The target is the putative septation protein SpoVG from Borreliella burgdorferi.

Target sequence: MDITDIRIKKVDSKNSGSKLLAYVAVTFDNCLVLHNIRVIKGQKGVFIAMPNRRTRVGEYKDIVHPISQDFRKALQTSIFKEYIRENPADLELELDF

Starting nanobody, numbered sequentially along the chain: EVQLVESGGGLVQPGGSLTLSCAASGFNPDYGLMAWYRQAPGKKRELVAFIFDDGYTDYMDSVKGRFTISRDNAKNSVYLQMNSLRAEDTAVYYCAAIDIVNLTTSWGQGTLVTVSS

Structure prediction before any mutation:
């Protein structure tokens, strides 16, 4: 299963203190688009969050996720590389990225 | 543990050329990127160029067409070819290895480039 397109929509939140950096849509094999992947700045670094839904008891559950570690790493790496290609200035602000 | 050693800095006349080298150990290039930054006295450190493990490169506007970043995966090294050097290129140049997943940046000690008559 190959990643064939990545679309990034950066969130301008520098004055709000938001952890959310971007929304991402990933296309697989030119045939399936996964929407609402998010790029989030956490305490330990930047990570991706898969699309989720809130349950009746207030928990968040992913509706889709990678099941292999190799695919999860490949997905993360591909998204972050595309983010940097579109936003190279964020490399100058190492604390924000 | 990531370790970076820069070399190739020195004194050069305007219009001259230098090649900077950075040897890296402990860095996995498949999951990160390498970059050159520079810092002139009294100025903030600025990105000069970066290169991904797949060969994608980009440059600051002020150095486009004059500088070329490249890498040799067999030697785990990254290079900056600097041509048509100007006085404003005078700075300490730092190699950086950036783990974009964990938000960690490893820095070398820097190599001084002076462009002067």
């Amino acid at each position: 299963m190959d990643i064939t397109d990545i679309r990034i929509k950066k969130v301008d939140s520098k004055n709000s203190g938001s952890k959310l950096l971007a929304y991402v849509a990933v296309t697989f094999d030119n045939c399936l688009v996964l929407h609402n992947i998010r790029v989030i700045k956490g305490q330990k670094g930047v990570f991706i969050a898969m699309p989720n839904r809130r349950t009746r008891v207030g928990e968040y559950k992913d509706i889709v996720h990678p099941i292999s570690q190799d695919f999860r790493k490949a997905l993360q790496t591909s998204i972050f590389k595309e983010y940097i290609r579109e936003n190279p200035a964020d490399l100058e602000l190492e604390l924000d990225f | 543990e990531v370790q970076l050693v820069e070399s190739g800095g020195g004194l050069v006349q305007p219009g001259g050329s230098l090649t900077l080298s950075c040897a890296a150990s402990g860095f996995n290039p498949d999951y990160g990127l390498m970059a050159w930054y520079r810092q002139a006295p009294g100025k903030k450190r600025e990105l000069v160029a970066f290169i991904f493990d797949d060969g994608y490169t980009d440059y600051m506007d002020s150095v486009k067409g004059r500088f070329t970043i490249s890498r040799d995966n067999a030697k785990n090294s990254v290079y900056l070819q600097m041509n048509s050097l100007r006085a404003e290129d005078t700075a300490v140049y730092y190699c950086a290895a950036i783990d974009i997943v964990n938000l960690t940046t490893s820095w070398g000690q820097g190599t001084l480039v002076t462009v002067s008559s």

All structures and binding effects here are computed, and would need experiments to confirm them.

## Candidate 1: F50K

The F50K variant, set against the starting design, is predicted to be a far weaker binder. In the binder's CDR2, Phe50 rests against target Ile84 and Leu91. With lysine there is no reliable model of the complex, plausibly because a charge suits this hydrophobic patch poorly. The starting design remains the template, the best design so far, on which each edit is made.

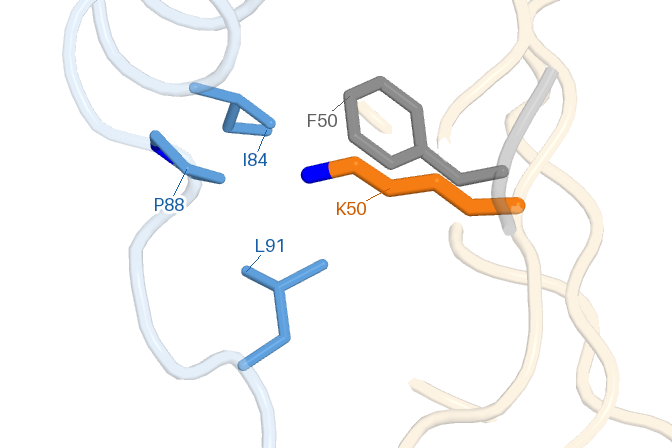
F50K, with the old side chain in gray, the new one in orange, and target Ile84, Pro88 and Leu91 in blue. In every panel, a dashed line is a polar contact in that particular model; the text counts only contacts that most of the models share.

## Candidate 2: F52D

Built from the template, F52D is expected to be much the weaker binder. Phe52, also in CDR2, lies against target Lys81, Ile84 and Arg85, while the aspartate variant cannot be placed with confidence. Lysine and arginine have long hydrocarbon stems, and a ring covering them may be worth more than an opposite charge.

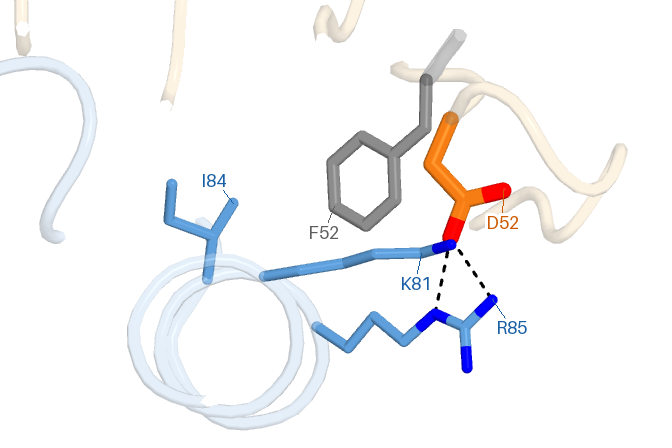
F52D beside target Lys81, Ile84 and Arg85.

## Candidate 3: T105A

T105A probably binds more tightly than the template, according to the prediction. Thr105 in CDR3 has no consistent partner, whereas alanine packs against target Phe97. The smaller, nonpolar side chain may let that ring settle closer. Binder Leu103 loses its own contact with the ring, and binder Leu47 gains a backbone hydrogen bond to target Glu92. T105A is carried forward.

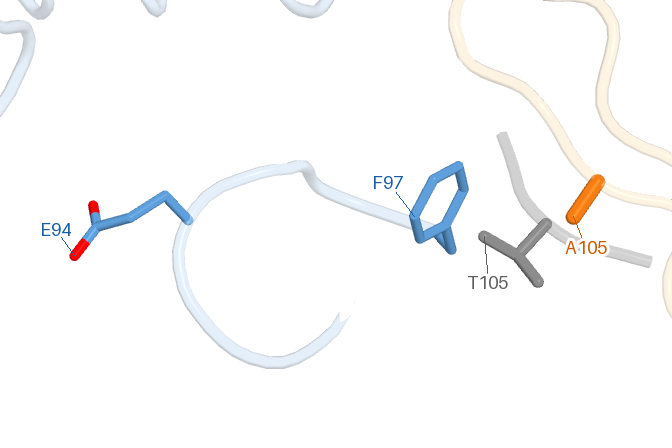
T105A with target Glu94 and Phe97.

## Candidate 4: L103E

Compared with the new template, L103E is a weaker binder in the model. Leu103 in CDR3 touches target Val46; glutamate meets target Phe47 instead. Binder Leu33 and Ile100 also lose contact with target Ile84 and Lys81, respectively. A carboxylate seems a poor match for these nonpolar neighbors, and the edit is dropped.

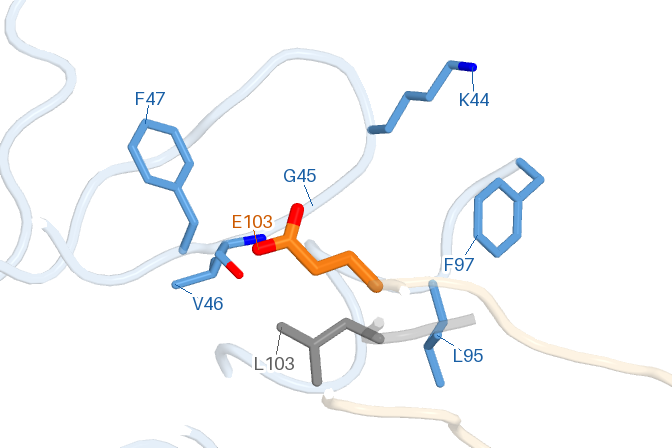
L103E near target Val46, Phe47 and Phe97.

## Candidate 5: D53Y

D53Y, made from the same template, is computed to be the weaker binder by far. Asp53 in CDR2 forms a salt bridge with target Lys81, and the tyrosine variant yields no dependable pose. The lost charge pair, the added bulk or both could be responsible.

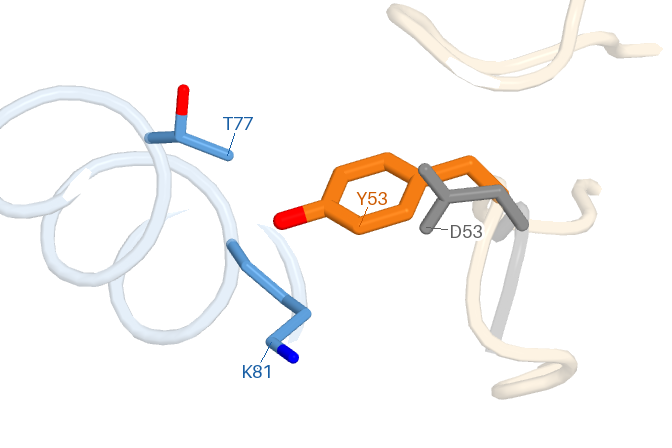
D53Y beside target Thr77 and Lys81.

## Candidate 6: I100L

For I100L, the prediction is much tighter binding than the template's. Ile100 in CDR3 contacts Phe80, Lys81 and Ile84 on the target helix. Leucine keeps the first two, adds target Thr77 and Phe97, and makes a backbone hydrogen bond to target Gln76. Elsewhere, binder Leu103 trades target Val46 for Phe97, and binder Leu33 eases away from target Ile84 and Leu91.

Leucine and isoleucine are isomers, so shape is the likely cause: moving the branch away from the backbone may seat the loop better along the helix. I100L joins the template.

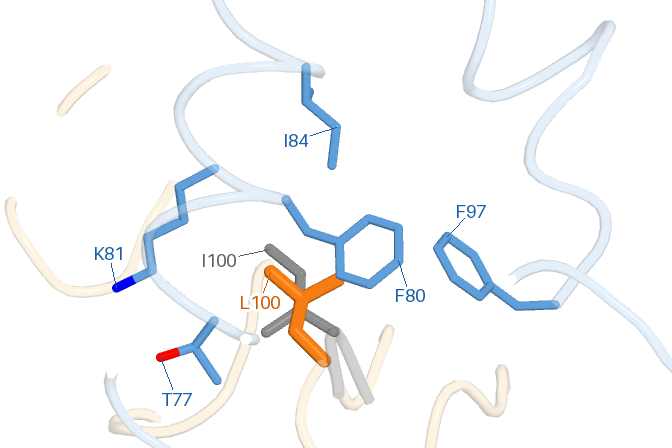
I100L among target Thr77, Phe80, Lys81, Ile84 and Phe97.

## Candidate 7: Y31W

Set against this template, Y31W is modelled as an equivalent binder. Tyr31 in CDR1 only grazes target Lys73 and Thr77, and tryptophan finds no lasting contact. Binder Leu33 regains target Ile84 and Leu91, while binder Leu100 loses target Phe80 and Phe97. These shifts may offset each other. The template keeps tyrosine.

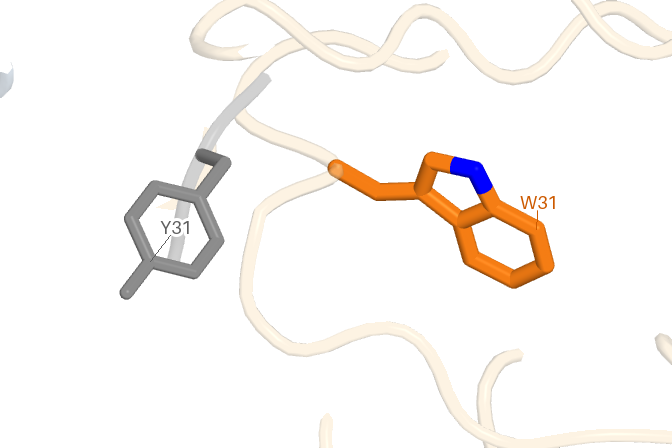
Y31W, with the old binder laid onto the new pose and no target residue close enough to draw.

## Candidate 8: L33A

Built from the template, L33A is predicted to be much the weaker binder. Leu33 in CDR1 just brushes target Ile84 and Leu91; alanine holds neither. Binder Phe50 loses target Leu91, and the backbone hydrogen bonds to target Gln76 and Glu92 disappear. New contacts from binder Leu47 to target Pro88 and binder Asp54 to target Lys81 evidently do not compensate. Leu33 may matter chiefly as support for its neighbors, and it stays.

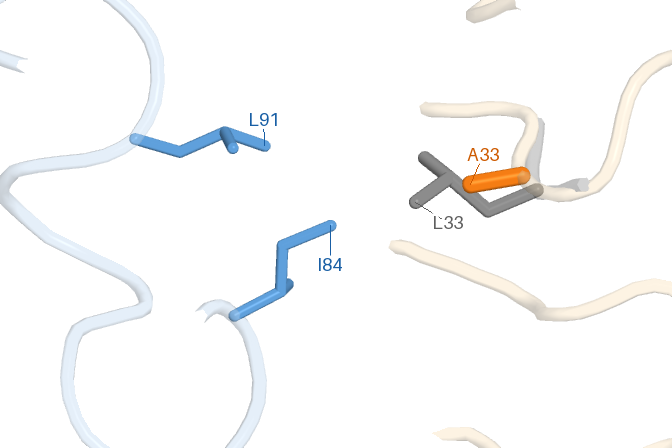
L33A facing target Ile84 and Leu91.

## Candidate 9: L100Y

L100Y is expected to bind far more loosely than the template. Tyrosine retains leucine's contacts with target Gln76, Thr77, Phe80 and Lys81, but both it and binder Leu103 lose target Phe97. Although binder Leu33 and Ile98 now reach target Phe80, the large ring may disrupt how CDR3 packs between the helix and the target's terminal residue.

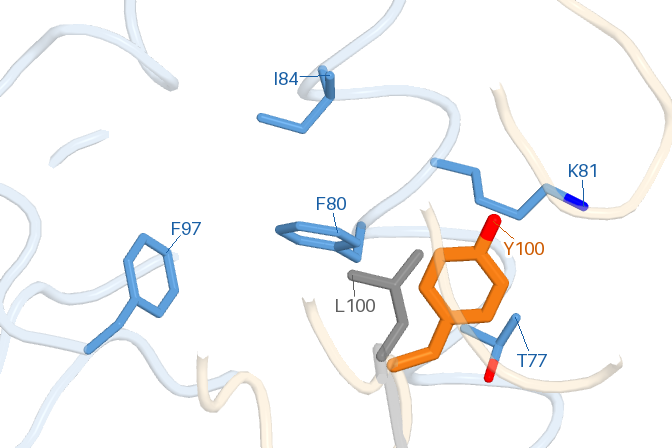
L100Y among target Thr77, Phe80, Lys81, Ile84 and Phe97.

## Candidate 10: F52H

Relative to the template, F52H is computed to be a weaker binder. Histidine still lies against target Lys81 and Arg85 and adds a hydrogen bond to the arginine, but it lacks phenylalanine's contact with target Ile84. The new polar bond apparently does not repay the lost hydrophobic packing, so Phe52 stays.

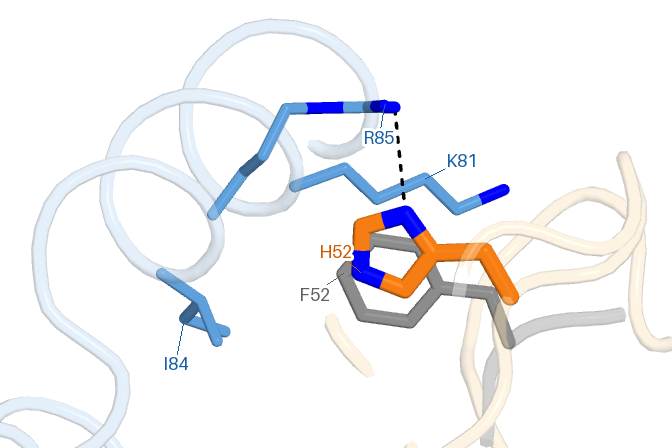
F52H beside target Lys81, Ile84 and Arg85.

## Candidate 11: T104V

T104V, built from the template, is predicted to be neither stronger nor weaker. Threonine and valine at this CDR3 position both skim target Phe97. Exchanging a hydroxyl for a methyl seems to matter little with so slight a contact, and the edit is not kept.

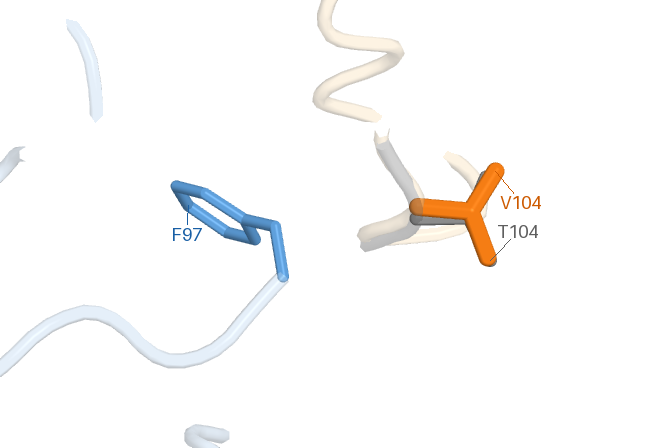
T104V near target Phe97.

## Candidate 12: T104M

In modelled binding, T104M is probably indistinguishable from the template. Methionine is longer and more flexible than threonine, yet it makes the same glancing contact with target Phe97. This suggests a tolerant position at the interface's edge. Thr104 remains.

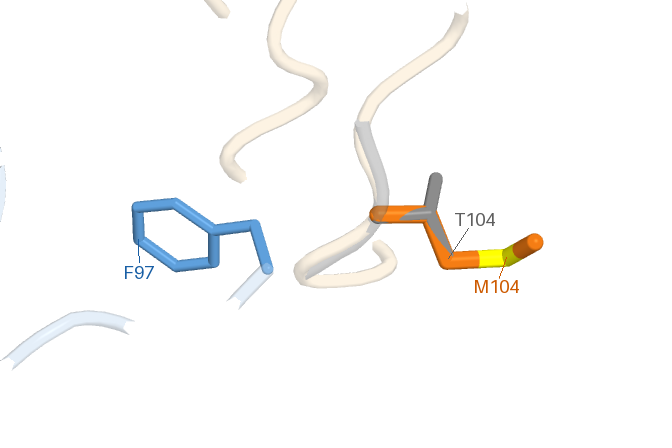
T104M near target Phe97.

## Candidate 13: L103D

The L103D variant, set against the template, is predicted to be a far weaker binder. Binder Leu103 packs against target Phe80 and Phe97. Aspartate instead meets target Gly45 and Val46, hydrogen bonding to the latter's backbone. Binder Leu47, Phe50 and Ile98 each lose an interaction too. As with glutamate, the likely problem is a charge where nonpolar packing is needed.

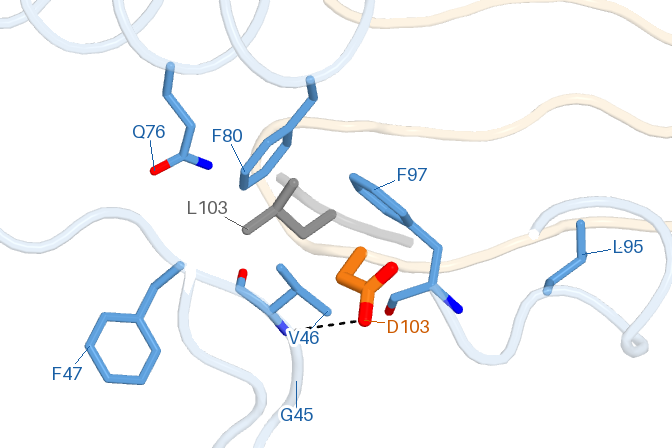
L103D with target Gly45, Val46, Phe80 and Phe97.

## Candidate 14: L103I

Made from the same template, L103I is expected to be the stronger binder. Isoleucine touches target Phe80 and Phe97 just as leucine does, so its own contacts do not explain the gain. Its branching may adjust the surrounding fit: binder Leu33 gains target Leu91, binder Tyr37 gains target Phe97, and binder Leu100 exchanges target Phe97 for Ile84. L103I is carried forward.

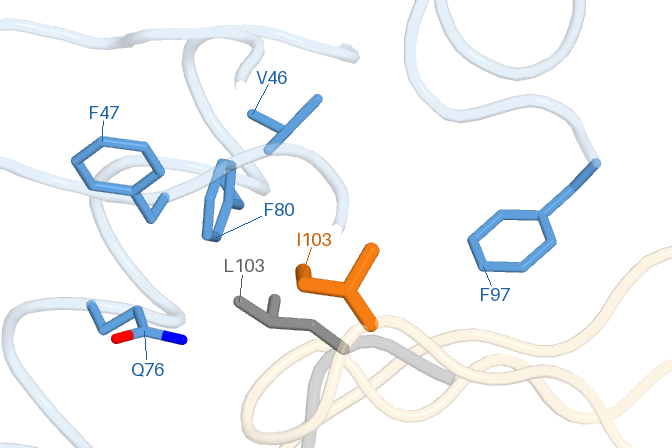
L103I with target Val46, Gln76, Phe80 and Phe97.

## Candidate 15: F50L

For F50L, predicted binding is about the same as the template's. Binder Phe50 covers target Ile84, Pro88 and Leu91, whereas leucine only lightly meets Ile84 and Leu91. Binder Leu33 also loses target Leu91. Taken with the lysine variant, this suggests that nonpolar character matters more here than the ring. The template keeps Phe50.

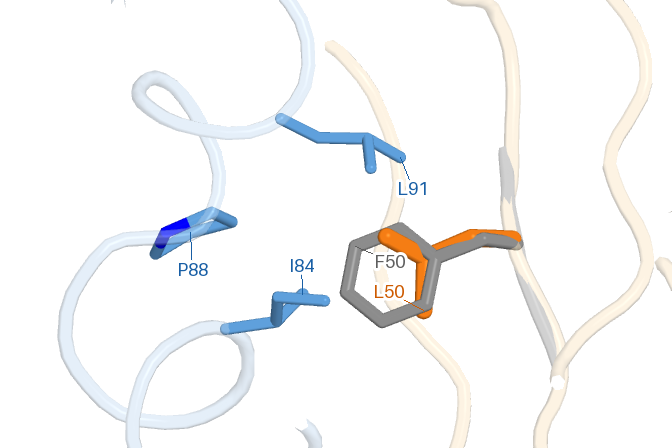
F50L facing target Ile84, Pro88 and Leu91.

## Candidate 16: L100D

Against the template, L100D is computed to be a much weaker binder. Aspartate gives up leucine's packing with target Phe80, Lys81 and Ile84 and sits by target Lys73 and Thr77. The backbone hydrogen bond moves from target Gln76 to Thr77, and binder Asp30 and Tyr31 lose their hold on the helix. A short, charged group presumably cannot fill leucine's hydrophobic site.

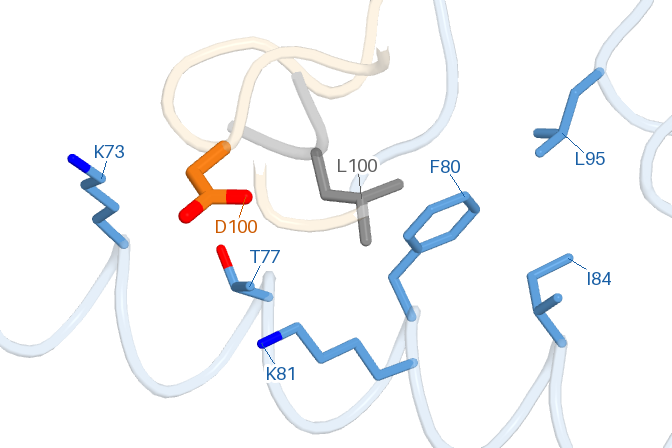
L100D along target Lys73, Thr77, Phe80, Lys81 and Ile84.

## Candidate 17: D54Y

D54Y, built from the template, is predicted to be the weaker binder by a wide margin. Asp54 in CDR2 is in marginal contact with target Arg85, and tyrosine scarcely reaches target Lys81. Binder Phe52 loses target Arg85, and binder Tyr37 loses target Phe97. A negative charge may help near this basic patch even without a steady salt bridge, or tyrosine may simply be too bulky. The edit is dropped.

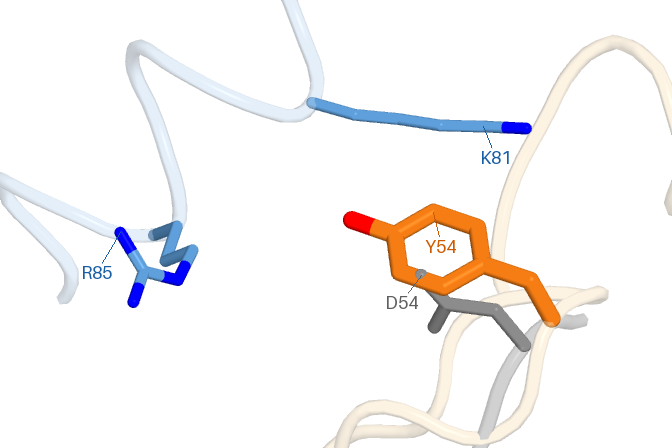
D54Y beside target Lys81 and Arg85.

## What SpoVG wants from a binder

The best design of the series carries T105A, I100L and L103I. It is predicted to bind far more strongly than the start, with a confidently modelled interface.

Its sequence: EVQLVESGGGLVQPGGSLTLSCAASGFNPDYGLMAWYRQAPGKKRELVAFIFDDGYTDYMDSVKGRFTISRDNAKNSVYLQMNSLRAEDTAVYYCAAIDLVNITASWGQGTLVTVSS

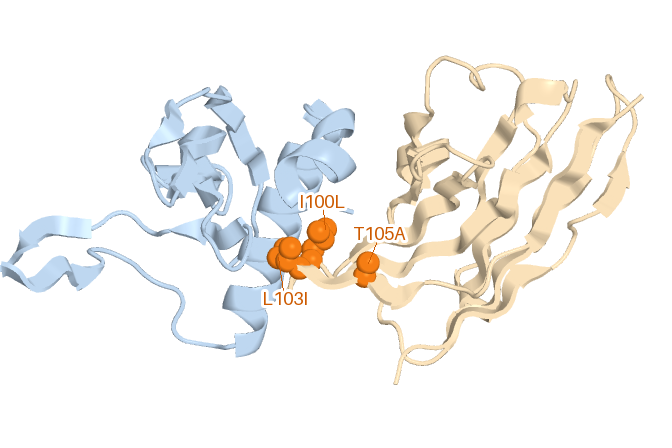
The final complex, with the target in pale blue, the binder in pale orange, and the T105A, I100L and L103I side chains as orange spheres.

The predictions favor closely fitted nonpolar side chains against target Phe80, Ile84, Leu91 and Phe97. In the binder's CDR3, that means leucine at 100, isoleucine at 103 and a small alanine at 105. In the other loops, they favor leucine at 33, phenylalanine or leucine at 50, and phenylalanine at 52, with aspartates at 53 and 54 near target Lys81 and Arg85.

The edits tried at binder positions 31 and 104 make little predicted difference. The predictions argue against lysine at 50, acidic residues at 52, 100 or 103, histidine at 52, tyrosine at 53, 54 or 100, and trimming Leu33 to alanine.